Student: Which surface does this nanobody cover? Its target is an AraC effector-binding domain-containing protein from Actinomycetes, possibly just one domain.

Target: MGEPQVVERAAQPYAAIGRSVTMAQLGEVLPPLNARVADWLDEHGGRISGPPFWRYRVIDMERELRVDVGFPTETVLDGDDEVSTGELPAGRYVDVVHHGHPDTLVGATADLLAWAEAQGLVFDRHDGPDGDVWESRLEFYLTDPDDEPDLGAWDTELAFKLA

Starting nanobody: EVQLVESGGGLVQTGDSLRLSCAASGSIFPFSVMAWFRQAPGKQRELVARVASSGSADYADFAKVRFTISRDTAKQTVYLQMSSLRPEDTAVYYCAVEGMFRTYWGQGTQVTVSS

This is the structural model for those sequences.
């Protein structure tokens, strides 16, 4: 795992599909939805500008998570009933690239949160009735399975927005 | 690099059954969904059925009663069993693999159902 940093991010146009899933369902349910967003963008004249992402909107690890999955785009497009569009928020983020199988992301996330606490950093989040609500808690999947089928060699960028 | 090869299409009579097969070459993302779509002349491509790596399947309304999707994960192969075929089922049937970054499409296999 690389060393965590605080970085400034510009607002980033995106297209995504939202789903509520359990932790056990993430790996099966979410990745095909990223592919569906790519197809939707192609069908609607959108241009992908970066790697697929998962955005955790509401987290309850014991019940379910609300996750938006999709792609950054060059411009903000009009969405529809299936695909939402907008901008990922600009601001300061704690950022790290994790090298390893996505199953190790839970541990990497715990380490990042502990690091940020030790630095006195405050995340843009609050407790809500359905779980932990985050303004922008992102995973960018940097490794294309077509180029690297070994999930143990994958790189994932964690980017969590600060208050 | 994933390539998809469909087979099993052909000319059949109203009421017949037909089984389509599609094999994926190369390594597919383990949680990919395999699917069948179809496109009749002058119409948009439409979903027929999807099957997840767990075996859980979803069907378009027109397919729920007459069609069954299944997959053999070890062979990376998806099947579509079609029964009680009707002329409106005439279309090119496309295999698809929905990975994470993109969907892969086969070249299609023609199914023609005569009166």
């Amino acid at each position: 795992m690389g060393e965590p940093q605080v970085v400034e991010r510009a607002a980033q146009p995106y297209a995504a599909i939202g789903r509520s899933v359990t932790m056990a369902q993430l790996g099966e349910v979410l990745p095909p939805l990223n592919a569906r967003v790519a197809d939707w963008l192609d069908e609607h004249g959108g241009r992908i500008s970066g790697p697929p992402f998962w955005r955790y909107r509401v987290i309850d690890m014991e019940r379910e998570l609300r996750v938006d999955v999709g792609f950054p785009t060059e411009t903000v497009l009009d969405g529809d009933d299936e695909v939402s569009t907008g901008e990922l928020p600009a601001g300061r983020y704690v950022d790290v690239v994790h090298h390893g199988h996505p199953d190790t992301l839970v541990g990497a996330t715990a380490d990042l949160l502990a690091w940020a606490e030790a630095q006195g950093l405050v995340f843009d989040r609050h407790d809500g009735p359905d779980g932990d609500v985050w303004e922008s808690r992102l995973e960018f999947y940097l490794t294309d399975p077509d180029d690297e089928p070994d999930l143990g060699a994958w790189d994932t960028e964690l980017a969590f927005k600060l208050a | 690099e994933v390539q998809l090869v469909e087979s099993g299409g052909g000319l059949v009579q109203t009421g017949d059954s037909l089984r389509l097969s599609c094999a994926a070459s190369g390594s597919i993302f383990p949680f990919s969904v395999m699917a069948w779509f179809r496109q009749a002349p002058g119409k948009q491509r439409e979903l027929v059925a999807r099957v997840a790596s767990s075996g859980s399947a979803d069907y378009a309304d027109f397919a729920k009663v007459r069609f069954t999707i299944s997959r053999d994960t070890a062979k990376q192969t998806v099947y579509l069993q079609m029964s009680s075929l009707r002329p409106e089922d005439t279309a090119v049937y496309y295999c698809a693999v929905e990975g994470m970054f993109r969907t892969y499409w086969g070249q299609g296999t023609q199914v023609t159902v005569s009166s």

Tutor: It covers a helical stretch from target Gly27 to Asp39, the loop from Thr143 to Asp146, and nearby Pro52, Trp54, Tyr141 and Trp154. Numbering is sequential along each chain, not an antibody scheme. All structures and effects on binding here are computed, not measured.

Student: What does Met100→Leu, in CDR3, do in the first round?

Tutor: Predicted binding is improved, so this becomes the parent, the design to beat. Leucine keeps target Pro31, Asn34 and Tyr141, trading Trp54 and a backbone hydrogen bond with Ala35 for Pro52 and Trp154. Binder Glu98 also gains target Pro32. A branched hydrophobic side chain may fit these rings better.

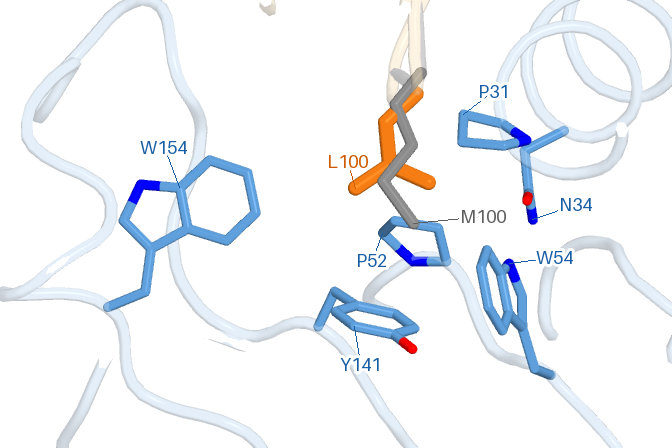
Met100→Leu, with the old side chain gray, the new one orange, and target residues including Pro31, Pro52 and Trp154 blue. The close-ups each come from a single predicted structure, whose polar contacts are dashed; some don't hold up in repeat predictions, and the text doesn't count them.

Student: And its neighbor, Phe101→Trp?

Tutor: That is computed to be unfavorable. Tryptophan retains target Pro52 and Thr143 through Pro145, adding Pro51 and a hydrogen bond to Thr143's backbone. However, binder Leu100 swaps target Trp154 for Trp54, and binder Phe31 loses target Glu28. The larger ring may displace its neighbors.

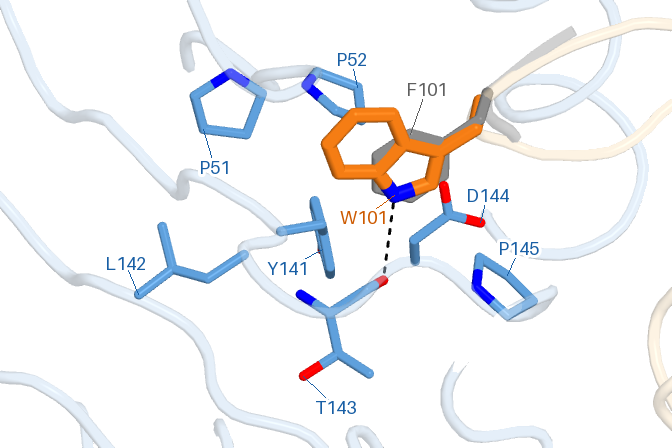
Phe101→Trp beside target Pro51, Pro52 and Thr143.

Student: What about Phe31→Gly in CDR1?

Tutor: Predicted binding is sharply reduced. The ring lies against target Gly27 and Glu28, and without it no reliable complex emerges. It probably covers helix surface that glycine cannot reach.

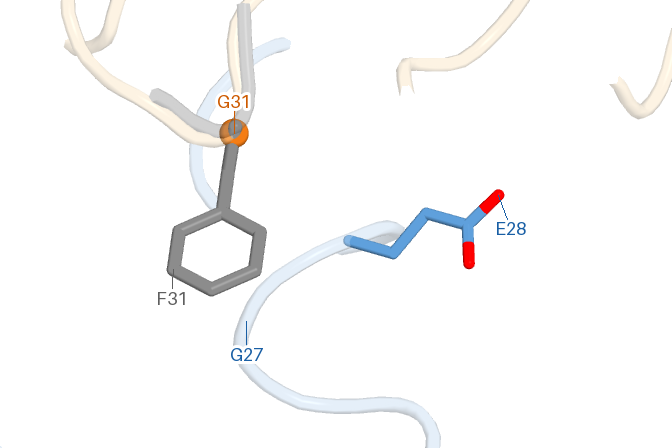
Phe31→Gly, overlaid on the parent's pose, near target Gly27 and Glu28.

Student: How does Val33→Ala fare in the same loop?

Tutor: It is expected to be a stronger binder and becomes the parent. Alanine touches target Pro32 just as valine does, while binder Phe31 loses target Glu28. These contacts don't explain the gain, though a methyl group seems sufficient here.

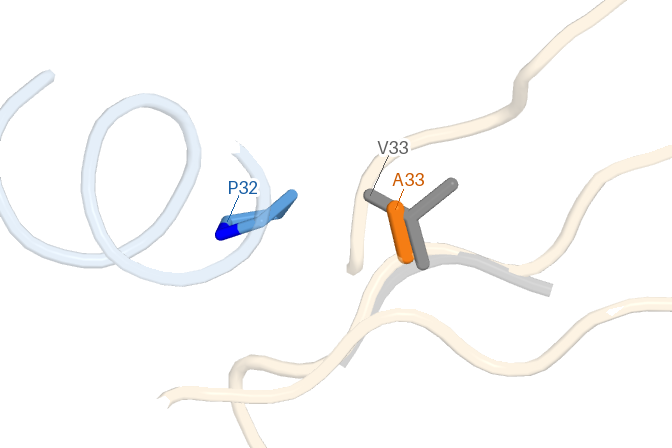
Val33→Ala next to target Pro32.

Student: What happens with Phe31→Gly on this new parent?

Tutor: It is again predicted to be very damaging. The ring now rests only on target Gly27, yet removing it leaves the placement uncertain. It may also help shape CDR1.

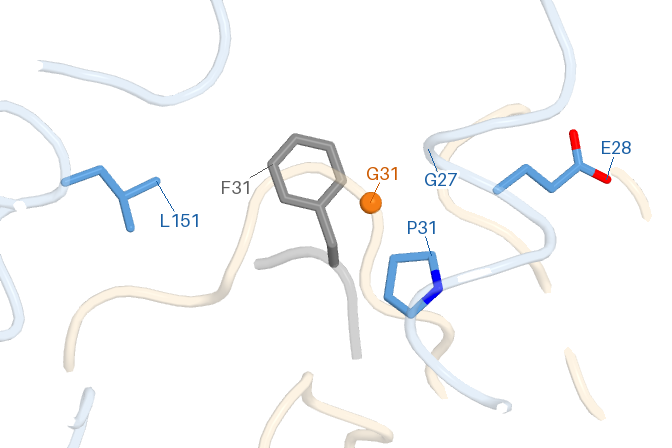
Phe31→Gly near target Gly27, Glu28 and Pro31.

Student: And Phe29→Gly, also in CDR1?

Tutor: Predicted binding is reduced. Phenylalanine sits against target Pro31, Pro145 and Trp154, whereas glycine makes no lasting contact. Binder Phe31 picks up target Pro31 and binder Ala52 meets target Glu28, apparently without replacing that hydrophobic packing.

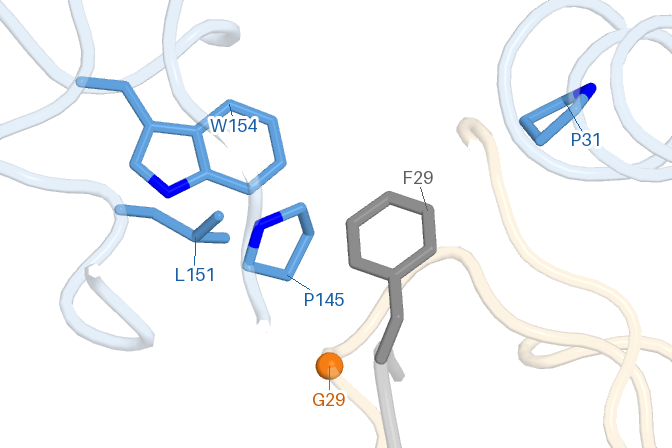
Phe29→Gly by target Pro31, Pro145 and Trp154.

Student: Back in CDR3, what comes of Thr103→Ser?

Tutor: The mutation is predicted to be helpful and is carried forward. Both residues hydrogen-bond to target Asp39, so the contacts leave the difference unexplained. Perhaps the hydroxyl settles more easily without threonine's methyl group.

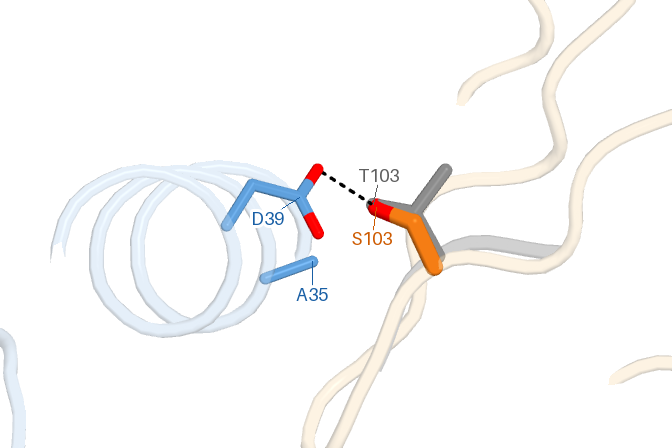
Thr103→Ser beside target Ala35 and Asp39.

Student: How about Phe29→Leu?

Tutor: Expect a weaker binder. Leucine holds target Pro145 and Trp154 but misses Pro31, while binder Phe31 shifts from target Gly27 to Pro31. Together with the glycine result, this suggests the site prefers a broad ring spanning all three residues.

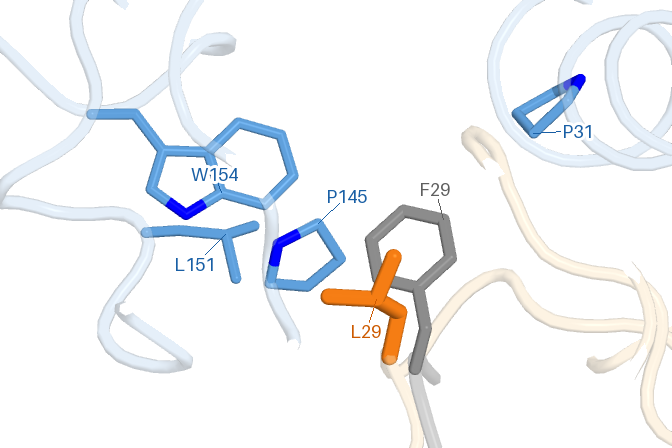
Phe29→Leu among target Pro31, Pro145 and Trp154.

Student: What does Ser103→Gly do?

Tutor: It is computed to be highly unfavorable. The hydroxyl that can bond to target Asp39 is gone, and no dependable pose is found. Extra backbone flexibility may contribute too.

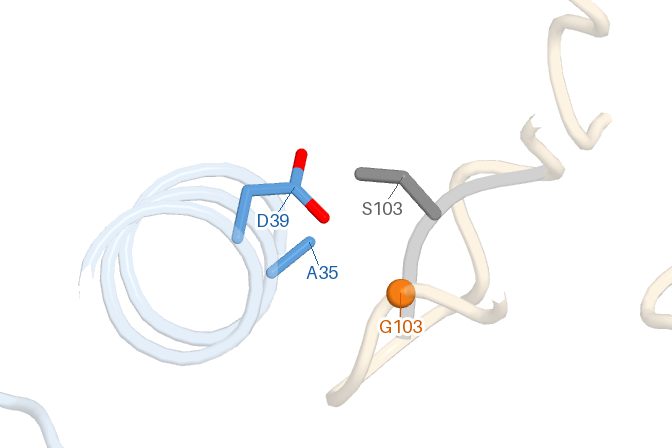
Ser103→Gly near target Ala35 and Asp39.

Student: And Phe101→Ser?

Tutor: Predicted binding is greatly reduced. Phenylalanine nestles between target Pro52 and the Thr143 to Pro145 loop, and with serine the model cannot place the binder confidently. A small polar group presumably leaves that space unfilled.

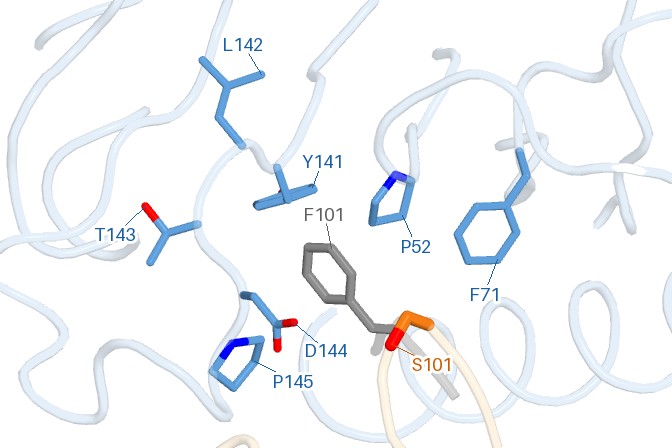
Phe101→Ser near target Pro52, Thr143 and Pro145.

Student: What of Phe101→Ile?

Tutor: It is predicted to be harmful, though less so than serine. Isoleucine keeps target Pro52 and Pro145 but loses Thr143 and Asp144, while binder Leu100 gains target Pro145. Phenylalanine seems the right size and shape, reaching farther than isoleucine without tryptophan's bulk.

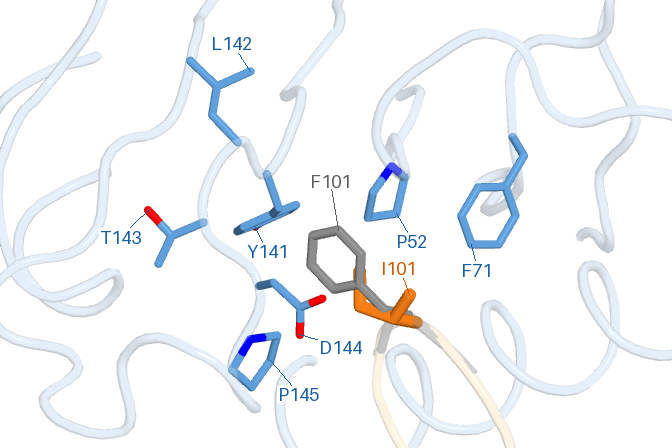
Phe101→Ile with target Pro52 and Thr143 through Pro145.

Student: In CDR2, how does Arg50→Ala turn out?

Tutor: A much weaker binder is expected. Arginine lies against target Arg36, so removing it might seem to relieve repulsion, but the alanine variant has no convincing pose. The packing may outweigh the like charges, or arginine may support the binder's own loops.

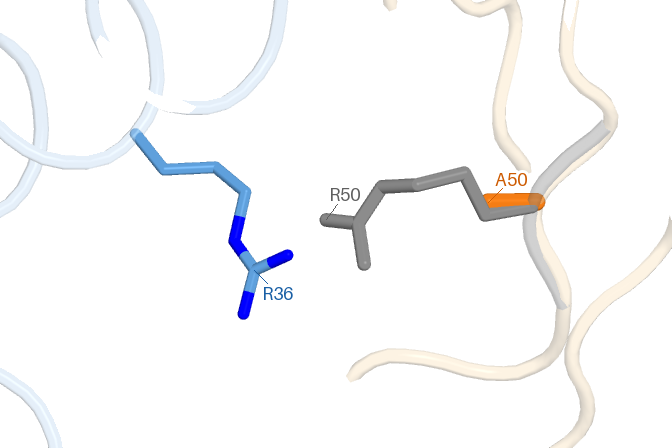
Arg50→Ala, overlaid on the parent's pose, opposite target Arg36.

Student: What about Gly99→Glu in CDR3?

Tutor: That is predicted to be severely damaging. Glycine makes a backbone-to-backbone hydrogen bond with target Ala35, while glutamate yields no trustworthy complex. Such a close approach probably leaves little room for a side chain.

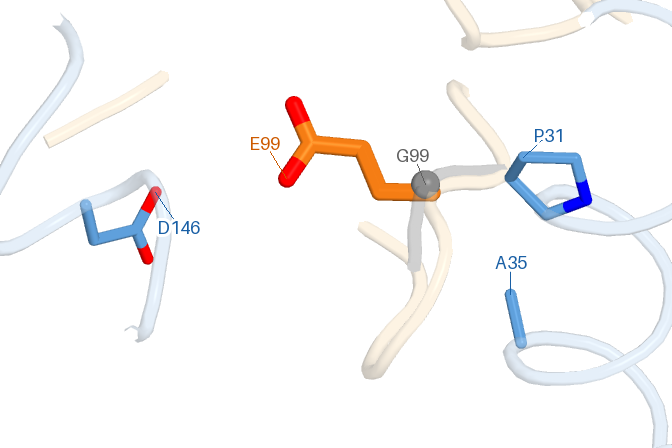
Gly99→Glu, overlaid on the parent's pose, near target Pro31, Ala35 and Asp146.

Student: And Gly99→Phe?

Tutor: Predicted binding is likewise heavily reduced. No reliable pose remains to preserve the bond with target Ala35. Since charged and aromatic replacements fare alike, bulk or backbone geometry is a likelier cause than charge.

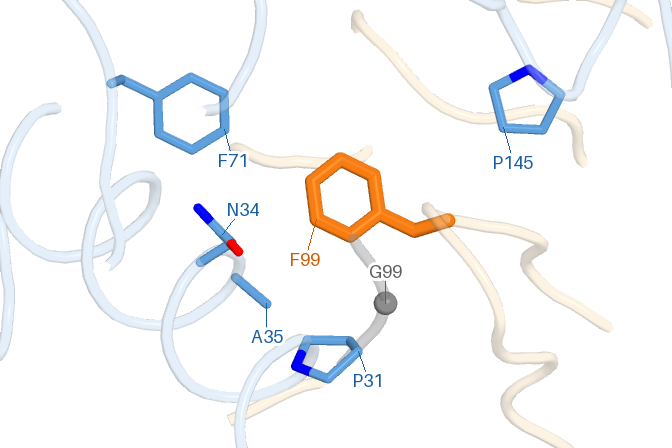
Gly99→Phe near target Pro31, Asn34 and Ala35.

Student: What follows from Ser103→Arg?

Tutor: It is computed to be unfavorable. Arginine replaces serine's hydrogen bond with packing and a salt bridge to target Asp39, and binder Pro30 gains target Leu151. But its positive charge lands near target Arg36, which may outweigh those additions.

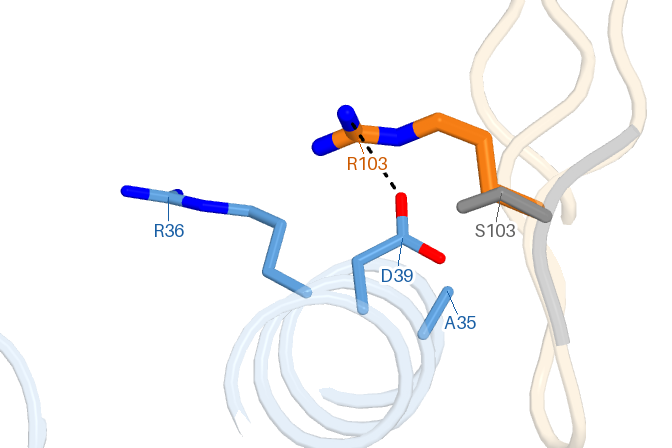
Ser103→Arg beside target Arg36 and Asp39.

Student: Next door, what does Arg102→Lys do?

Tutor: Predicted binding is reduced. Arginine forms salt bridges with both target Asp144 and Asp146, but lysine retains only Asp146. The broad guanidinium group seems better suited to spanning two carboxylates.

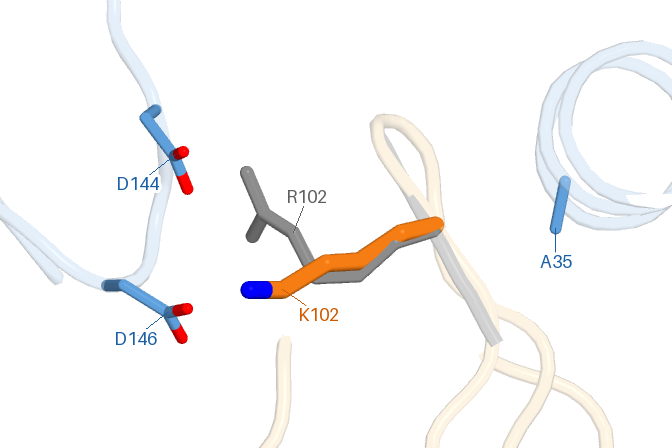
Arg102→Lys facing target Asp144 and Asp146.

Student: And Ser103→Pro?

Tutor: This is predicted to be very harmful. Proline has no hydroxyl or backbone NH to offer target Asp39, and the binder's placement becomes doubtful. Its rigid ring could also distort CDR3.

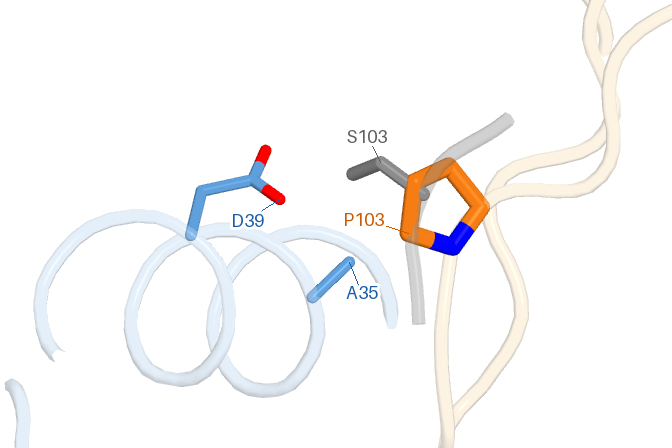
Ser103→Pro near target Ala35 and Asp39.

Student: How does Ala52→His fare in CDR2?

Tutor: Predicted binding is essentially unchanged, so the parent stays. Alanine only grazes target Glu28, whereas histidine presses against it and hydrogen-bonds to its backbone. The cost of shedding water may cancel the benefit.

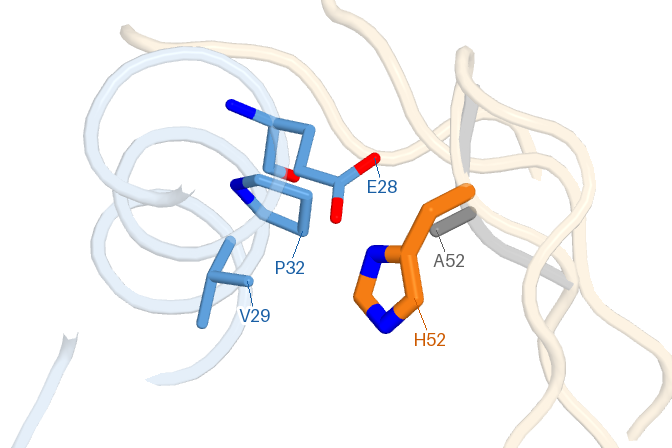
Ala52→His beside target Glu28, Val29 and Pro32.

Student: Which design comes out best overall?

Tutor: The one carrying Val33→Ala + Met100→Leu + Thr103→Ser. It has a confidently modelled interface and is expected to be a much stronger binder than the start.

Final nanobody: EVQLVESGGGLVQTGDSLRLSCAASGSIFPFSAMAWFRQAPGKQRELVARVASSGSADYADFAKVRFTISRDTAKQTVYLQMSSLRPEDTAVYYCAVEGLFRSYWGQGTQVTVSS

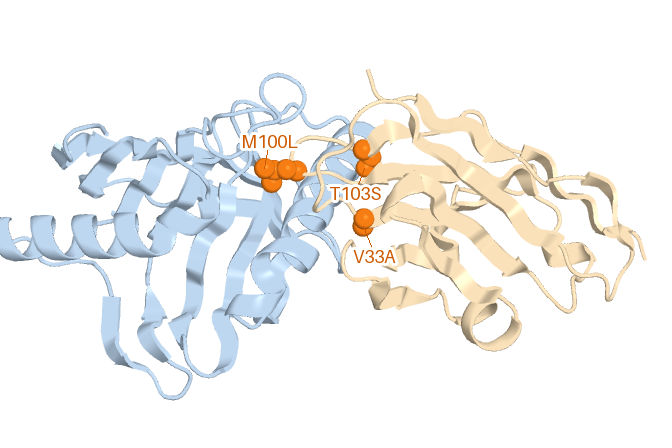
The whole final complex, with the target pale blue, the binder pale orange and the changed side chains as orange spheres.

Student: So what does this target want from a binder?

Tutor: The predictions favor well-fitted hydrophobic side chains against its prolines and aromatics: binder Leu100 among target Pro31, Pro52, Tyr141 and Trp154, Phe101 between target Pro52 and the Thr143 loop, and Phe29 across target Pro31, Pro145 and Trp154. They also favor binder Phe31 over target Gly27, a small Ala33 against target Pro32, and Gly99 close to target Ala35.

Among polar residues, they favor binder Arg102 bridging target Asp144 and Asp146, a small hydroxyl at 103 for target Asp39, and keeping Arg50 against target Arg36. Binder Ser54 and Tyr104 hydrogen-bond to target Glu28 and Asp146 respectively, but neither is varied.

They argue against shrinking those phenylalanines, enlarging Phe101, adding bulk at 99, or putting glycine, proline or arginine at 103. Extra contacts alone do not guarantee better predicted binding.